# Side-chain swaps in a minibinder against a DUF3347 protein

The starting design is an 88-residue minibinder set against a DUF3347 domain-containing protein from Saprospirales.

Target: MKLQIIVLFLALAFLQACNSGTKTDHATEMANHTDVELNTPEEVKAEKAATPDAFDASFADGITATVYQYYLKLQMALVNSDADDAKSAAGNLAEAIGDDKPALRDLAREVAEADDLEGVRARFAELTTGLEPLFTDGITDGVIYKQYCPMAFDGAGGNWFSDVSDIRNPYYGDKMLKCGKVVAEIK

Starting binder: MKLTYVFHFRDEDGEIVIVEADTIKEALEKAKKVEKENPGIKTLALDVKKGDEIPTQFLAPDPIAFLEELVEPLGAPAFDKAMLRPPQ

Predicted structure:
């Protein structure tokens, strides 16, 4: 009687030992990030400082393409924490819009006229929201990446557009080389 | 909805080391312990996984120190709640 009970308990103990599995975590998570190279902060910072001029999105309208070009310059200036370059790009963006879309032009002018980097970033977020229909309705080929950082503006969150899928956060600059993810592709 | 916080490190041999936790508080505690116990290790990034979504990545010159600066005024539960909020 006791020998049969001991055999049953050994079988249960064997099954319970197999249930300890946390071992998929390490390898599975590497696979889930397959195309993302893990670099040191110094390596990422150097890469982030390089600003490409080219983008592959095409638009039905040349004004929208010009607006997008200045938007990317504005976004990259904020990635580099350069308020003066950001305000200059925003001024050029406002001029490209002109009188056709006065609400959007006024949003861009508010970016250009902001007092400091924090104010430029706040107005940039508003401009980004205002521009989304223009880019969504205007794109004819290529892709625009809509990106999001949940911690922007003290955890309220913030969006931006980018020509590449890599995260280059305009709200934190050098303090956080990457914060966010791609949340949509505009095609 | 389940959050998983994943800190990535590179040891002196170039191998990737990770720690995981379900809250930012626990994740930071584990990550600080790794740095304390492994002085030559490099902290690379924090990934925040939520279901099948593309992870949110945090990368800074000093990821642990910067994340602590983000978490402290907001509080760890509010940070976790912000990570759960849908974009937009």
């Amino acid at each position: 009687m006791k020998l049969q009970i001991i055999v049953l308990f050994l079988a249960l103990a064997f099954l319970q030992a197999c249930n300890s599995g946390t071992k998929t975590d390490h390898a599975t998570e590497m696979a889930n990030h397959t195309d993302v190279e893990l670099n040191t902060p110094e390596e990422v910072k150097a890469e982030k400082a390089a600003t490409p001029d080219a983008f592959d999105a095409s638009f039905a309208d040349g004004i929208t393409a010009t607006v997008y070009q200045y938007y990317l310059k504005l976004q990259m200036a904020l990635v580099n924490s350069d308020a003066d370059d950001a305000k200059s790009a925003a001024g050029n963006l406002a001029e490209a819009i002109g009188d056709d879309k006065p609400a959007l032009r006024d949003l861009a002018r508010e970016v250009a006229e902001a007092d400091d980097l924090e104010g430029v970033r706040a107005r940039f977020a508003e401009l980004t929201t205002g521009l989304e229909p223009l880019f969504t309705d205007g794109i004819t080929d290529g892709v625009i990446y809509k990106q999001y950082c949940p911690m922007a503006f003290d955890g309220a969150g913030g969006n931006w557009f980018s020509d590449v899928s890599d995260i280059r956060n305009p709200y934190y600059g050098d303090k956080m080389l990457k914060c966010g993810k791609v949340v949509a592709e505009i095609k | 909805m389940k959050l998983t916080y994943v800190f990535h490190f590179r040891d002196e041999d170039g191998e990737i080391v990770i720690v995981e936790a379900d809250t930012i508080k626990e994740a930071l505690e584990k990550a600080k312990k790794v740095e304390k116990e492994n002085p030559g290790i490099k902290t690379l990034a924090l990934d925040v996984k939520k279901g099948d979504e593309i992870p949110t990545q945090f990368l800074a010159p000093d990821p642990i120190a910067f994340l602590e600066e983000l978490v402290e005024p907001l509080g760890a539960p509010a940070f976790d709640k912000a990570m759960l909020r849908p974009p937009q």

The binder's fourth strand makes backbone hydrogen bonds with target Leu177, Lys178 and Gly180, while its second and third helices cover target loop residues, including Met151 and Met176. All structures and binding changes here are computed, with none measured in a laboratory. Each round alters the running best, initially this design.

## Round 1: Phe79→Ser

Problem: Is Phe79→Ser predicted to make the binder less effective?

Solution: Yes, far less. Phe79, in the third helix, rests against target Met151, and with serine no reliable pose emerges. A small polar group probably cannot replace that hydrophobic cover.

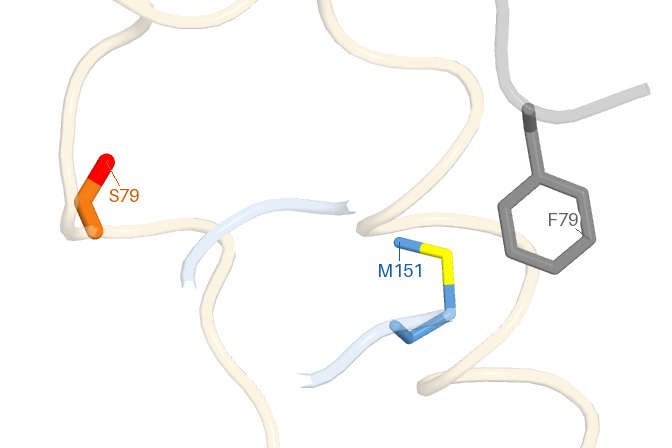
Phe79→Ser overlaid on the earlier pose by target Met151, with the old side chain gray, the new orange and the target blue. These views use one predicted model apiece and draw its polar contacts as dashes; the discussion ignores those that don't recur across predictions.

## Round 2: Glu20→Asp + Gln57→Ile + Leu59→Met + Arg85→Tyr

Problem: Does this variant lose predicted affinity?

Solution: Yes, and its placement becomes uncertain. Binder Gln57 and Leu59 originally pair with the target strand, Arg85 hydrogen-bonds to the backbone of target Gly155 and Ala156, and Glu20 has no steady partner. No single swap can be blamed.

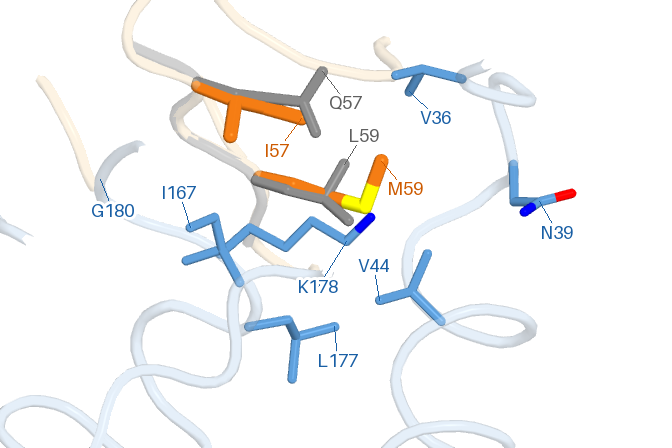
Gln57→Ile + Leu59→Met overlaid on the earlier pose near target Leu177, Lys178 and Gly180.

## Round 3: Glu20→Tyr

Problem: Is Glu20→Tyr predicted to strengthen or weaken binding?

Solution: Neither; predicted binding stays about the same. The pose shifts and this previously unengaged second-strand position meets target Glu29, without evident benefit. The swap is not kept.

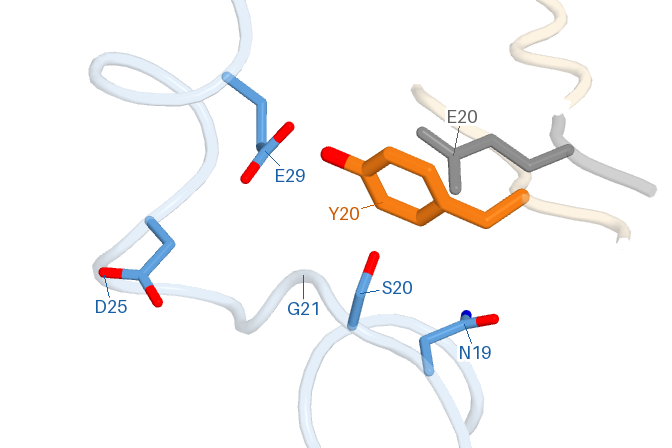
Glu20→Tyr near target Asp25 and Glu29.

## Round 4: His8→Phe

Problem: What is the expected effect of His8→Phe?

Solution: Likely a loss in binding. His8, in the first strand, lies against target Leu38, while the variant cannot be placed confidently. Phenylalanine should suit a leucine neighbor, so this contact does not explain the loss.

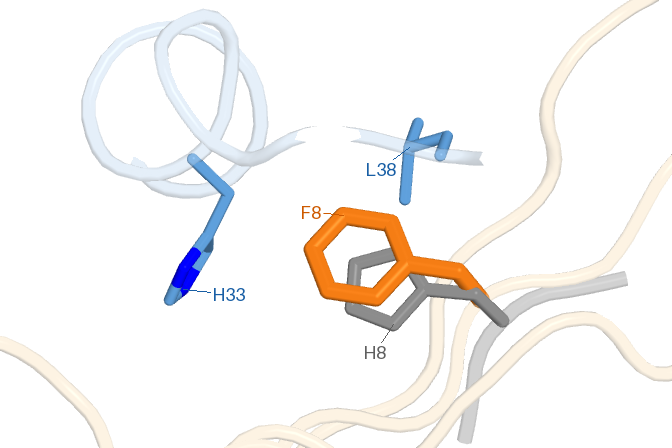
His8→Phe near target His33 and Leu38.

## Round 5: Ala82→Ile

Problem: Is predicted binding impaired by Ala82→Ile?

Solution: Not at all; it is enhanced. Ala82, in the third helix, only grazes target Pro150, Met151 and Gly155. Isoleucine settles against that proline and glycine, probably filling spare room, and binder Arg85 gains a hydrogen bond to target Tyr148. This becomes the running best.

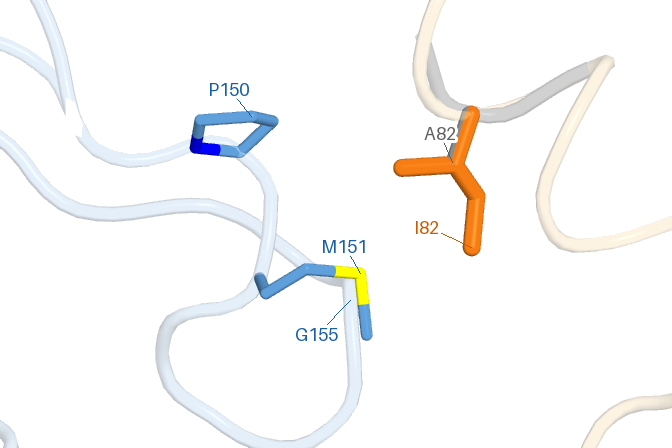
Ala82→Ile by target Pro150, Met151 and Gly155, with the old binder overlaid on the new pose.

## Round 6: Leu74→Phe

Problem: Is the Leu74→Phe variant predicted to bind more tightly than the running best?

Solution: No, more weakly. The ring, on the second helix, presses against target Met151 and Asp154, which leucine only brushes. However, binder Ile54 and Arg85 lose hydrogen bonds, and binder Lys50 nears the like-charged target Lys181. The extra bulk may unsettle the wider interface.

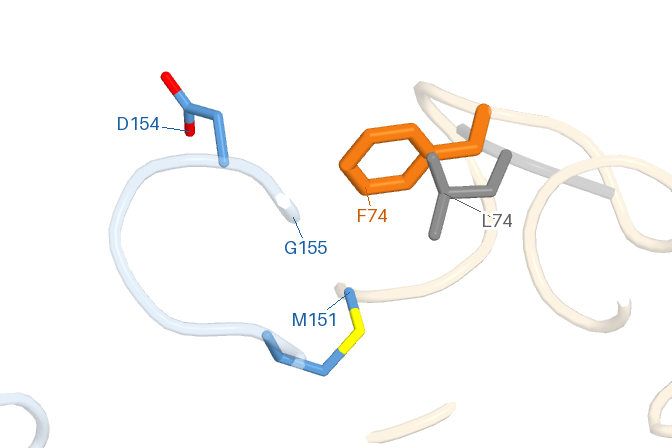
Leu74→Phe beside target Met151 and Asp154.

## Round 7: Ala60→Lys

Problem: Is Ala60→Lys expected to make the binder less effective?

Solution: Yes, far less. This loop alanine skims target Pro41, Lys175, Met176 and Leu177, and lysine leaves no dependable pose. Crowding or charge repulsion could be responsible.

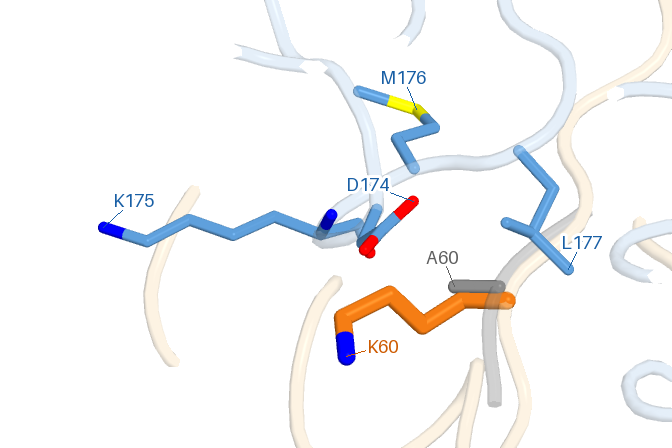
Ala60→Lys overlaid on the earlier pose near target Lys175, Met176 and Leu177.

## Round 8: Phe58→Ser

Problem: Does the Phe58→Ser variant lose predicted affinity?

Solution: Yes, a great deal. Phe58, on the fourth strand, nestles among target Met151, Met176 and Cys179. Serine gives no convincing pose, suggesting that the ring anchors the binder in this sulfur-rich, hydrophobic patch.

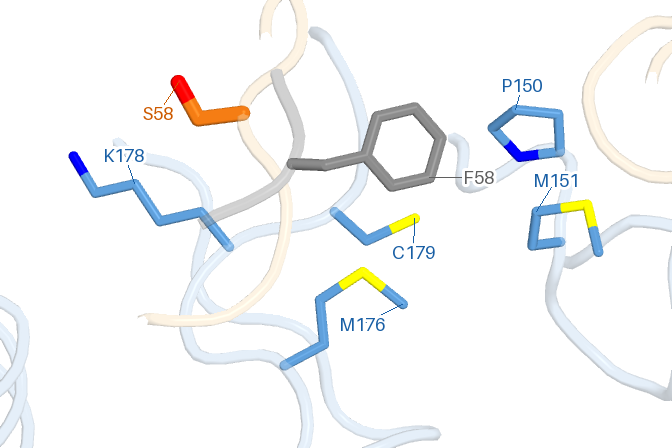
Phe58→Ser overlaid on the earlier pose among target Met151, Met176 and Cys179.

## Round 9: Ala60→Trp

Problem: Is Ala60→Trp predicted to strengthen or weaken binding?

Solution: Predicted to weaken it sharply. Tryptophan engages target Pro41 more fully than alanine, but the binder shifts, losing hydrogen bonds to target Gly180 and Lys181 and packing against Leu177. Together with the lysine result, this suggests that position 60 has little room.

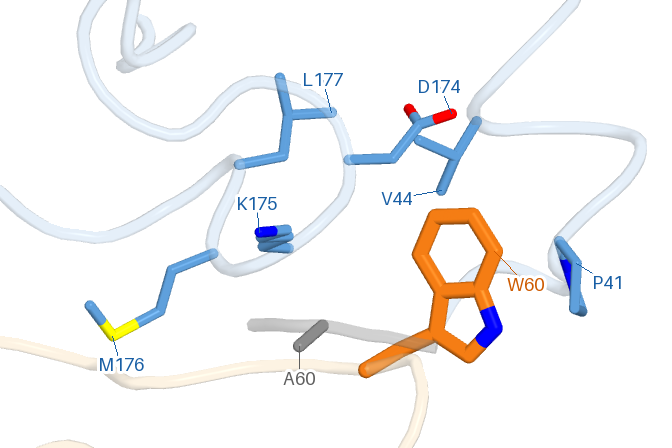
Ala60→Trp near target Pro41 and Leu177.

## Round 10: Lys25→Trp + Glu37→His + Glu53→Gln + Thr56→His

Problem: What is the expected effect of these swaps?

Solution: Likely a large loss in binding, with no trustworthy pose. Beforehand, binder Glu53 forms a salt bridge with target Lys181, binder Thr56 touches target Pro150 and Gly180, and both first-helix positions lack steady contacts. Lost charge or added bulk may matter, but neither is tested alone.

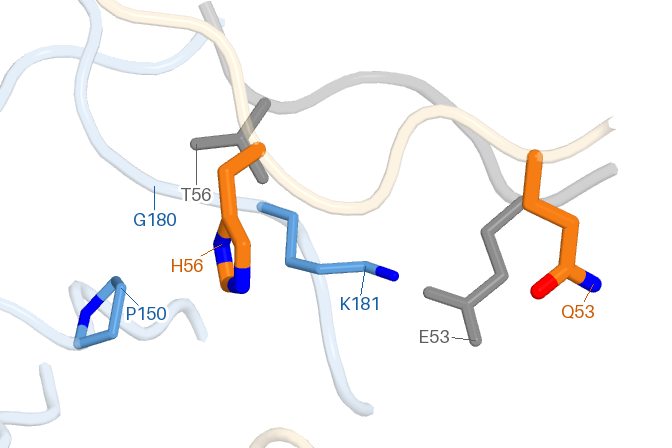
Glu53→Gln + Thr56→His near target Pro150, Gly180 and Lys181.

## Round 11: Leu59→Glu

Problem: Is modelled binding impaired by Leu59→Glu?

Solution: No, it improves. Leucine lies against target Val44, Leu177 and Lys178. In a shifted pose, glutamate preserves the strand's backbone bonds and the lysine contact while adding a salt bridge to that lysine. Charge pairing plausibly outweighs the lost packing. The swap joins Ala82→Ile in the running best.

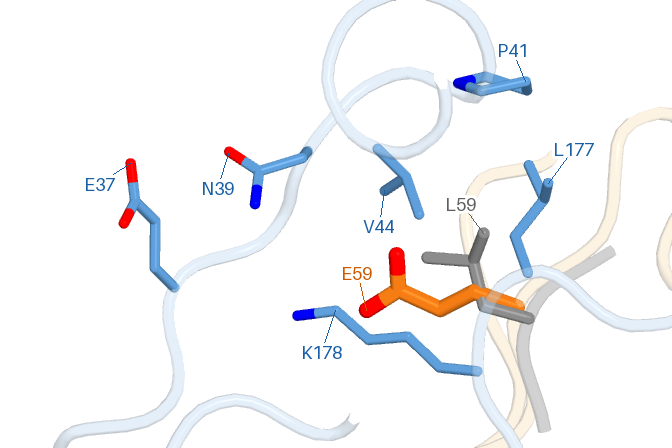
Leu59→Glu beside target Val44, Leu177 and Lys178.

## Round 12: Ile18→Glu

Problem: Is the Ile18→Glu variant predicted to bind more tightly than the running best?

Solution: No; predicted binding is weaker. Ile18, in the second strand, touches target Ala31, whereas glutamate finds no lasting partner as the pose moves. Losing that small hydrophobic contact may contribute.

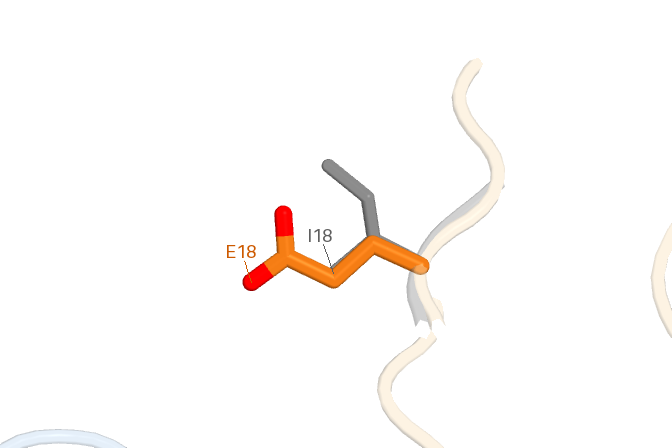
Ile18→Glu, with the old binder overlaid on the new pose and no target residue close enough to draw.

## Round 13: Phe66→Tyr

Problem: Is Phe66→Tyr predicted to make the binder less effective?

Solution: Yes, much less. From the second helix, Phe66 contacts target Tyr172, Lys175 and Met176; tyrosine retains only the methionine. The pose shifts, and binder Glu59 loses its salt bridge, though contacts form with target Leu38, Asn39 and Val44. The added hydroxyl may not fit.

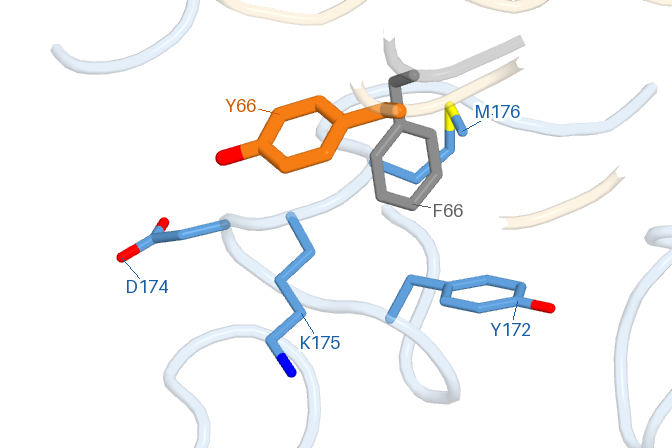
Phe66→Tyr near target Tyr172, Lys175 and Met176.

## Round 14: Pro73→Arg

Problem: Does the Pro73→Arg variant lose predicted affinity?

Solution: No, it is preserved. Proline has no steady contact, while arginine reaches from the second helix to form a salt bridge with target Asp154. Binder Glu59 loses its own bridge and Leu70 loses packing, perhaps cancelling the gain. The running best stands.

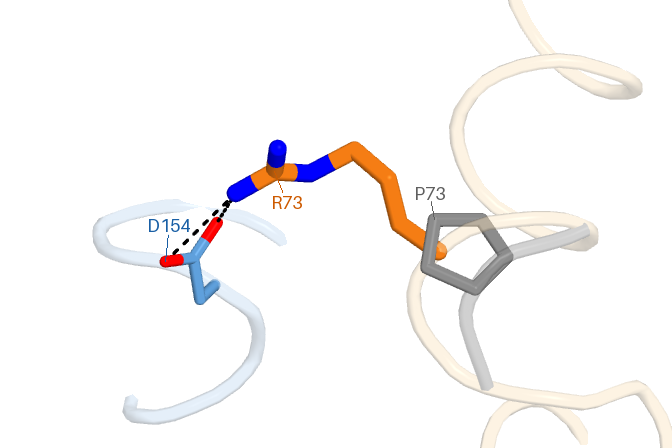
Pro73→Arg beside target Asp154.

## Round 15: Ile18→Glu + Lys49→Tyr + Phe66→Gln + Pro73→Arg

Problem: Is this combination predicted to strengthen or weaken binding?

Solution: Predicted to strengthen it, and all four swaps are kept. In a shifted pose, binder position 18 trades target Ala31 for Leu8, and binder Arg73 pairs with target Asp154. Binder Gln66 keeps target Lys175 and Met176 but not Tyr172, while position 49 has no steady contact before or after. Alone, Ile18→Glu fares worse and Pro73→Arg is neutral, so the gain cannot be assigned to one swap.

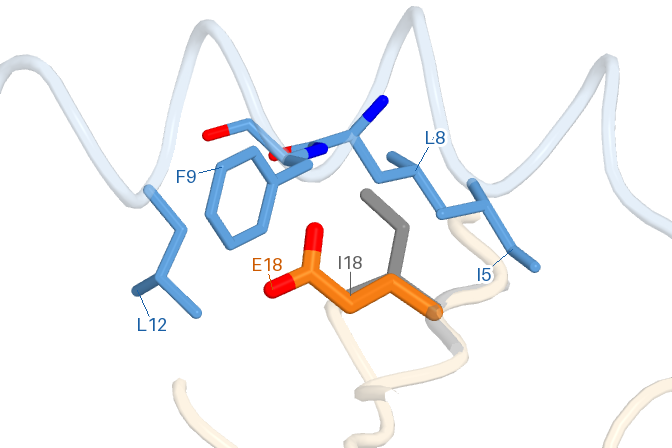
Ile18→Glu near target Ile5, Leu8 and Phe9, with the old binder overlaid on the new pose.

## Round 16: Ile16→Trp

Problem: What is the expected effect of Ile16→Trp?

Solution: Likely no real change. Ile16, in the second strand, now lacks a steady partner, and tryptophan merely grazes target Asp35 and Val36. The shifted pose adds contacts with target Leu38 and Pro41 without evident benefit. The swap is dropped.

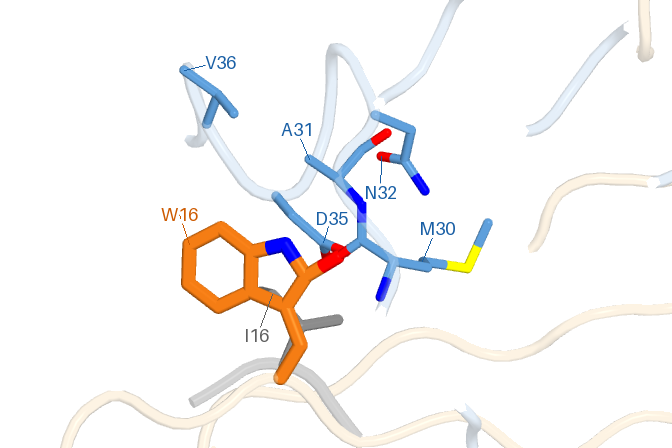
Ile16→Trp near target Asp35 and Val36, with the old binder overlaid on the new pose.

## What this target wants from a binder

The overall best comes from round 15 and carries Ile18→Glu + Lys49→Tyr + Leu59→Glu + Phe66→Gln + Pro73→Arg + Ala82→Ile. It is predicted to bind far better than the start, with a confidently modelled interface.

Best binder: MKLTYVFHFRDEDGEIVEVEADTIKEALEKAKKVEKENPGIKTLALDVYKGDEIPTQFEAPDPIAQLEELVERLGAPAFDKIMLRPPQ

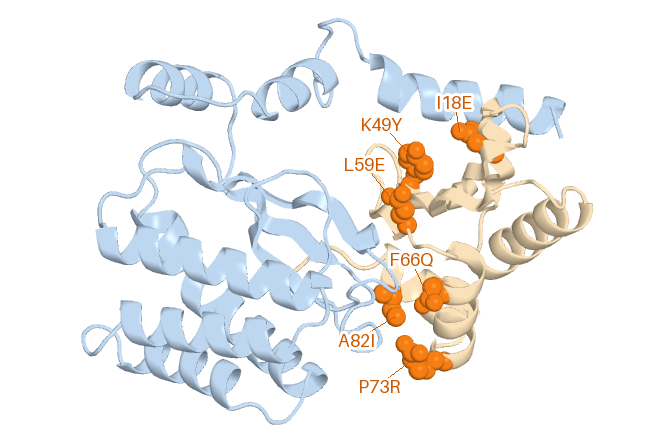
The final complex, with the target pale blue, the binder pale orange and side chains changed from the start as orange spheres.

The predictions favor a binder strand at positions 57–59 paired with the target backbone, with Glu59 beside target Lys178 and small Ala60 following. They also favor hydrophobic cover over target Pro150, Met151 and Met176, supplied by binder Phe58, Phe79 and Ile82. Around this core, binder Glu53 and Arg73 meet opposite charges and Arg85 supplies hydrogen bonds, though none is shown to help on its own.

They disfavor serine at 58 or 79, bulky residues at 60, phenylalanine at 8 or 74, and tyrosine at 66, where glutamine is accepted in combination. New contacts tend not to pay when established hydrogen bonds or salt bridges are lost in exchange.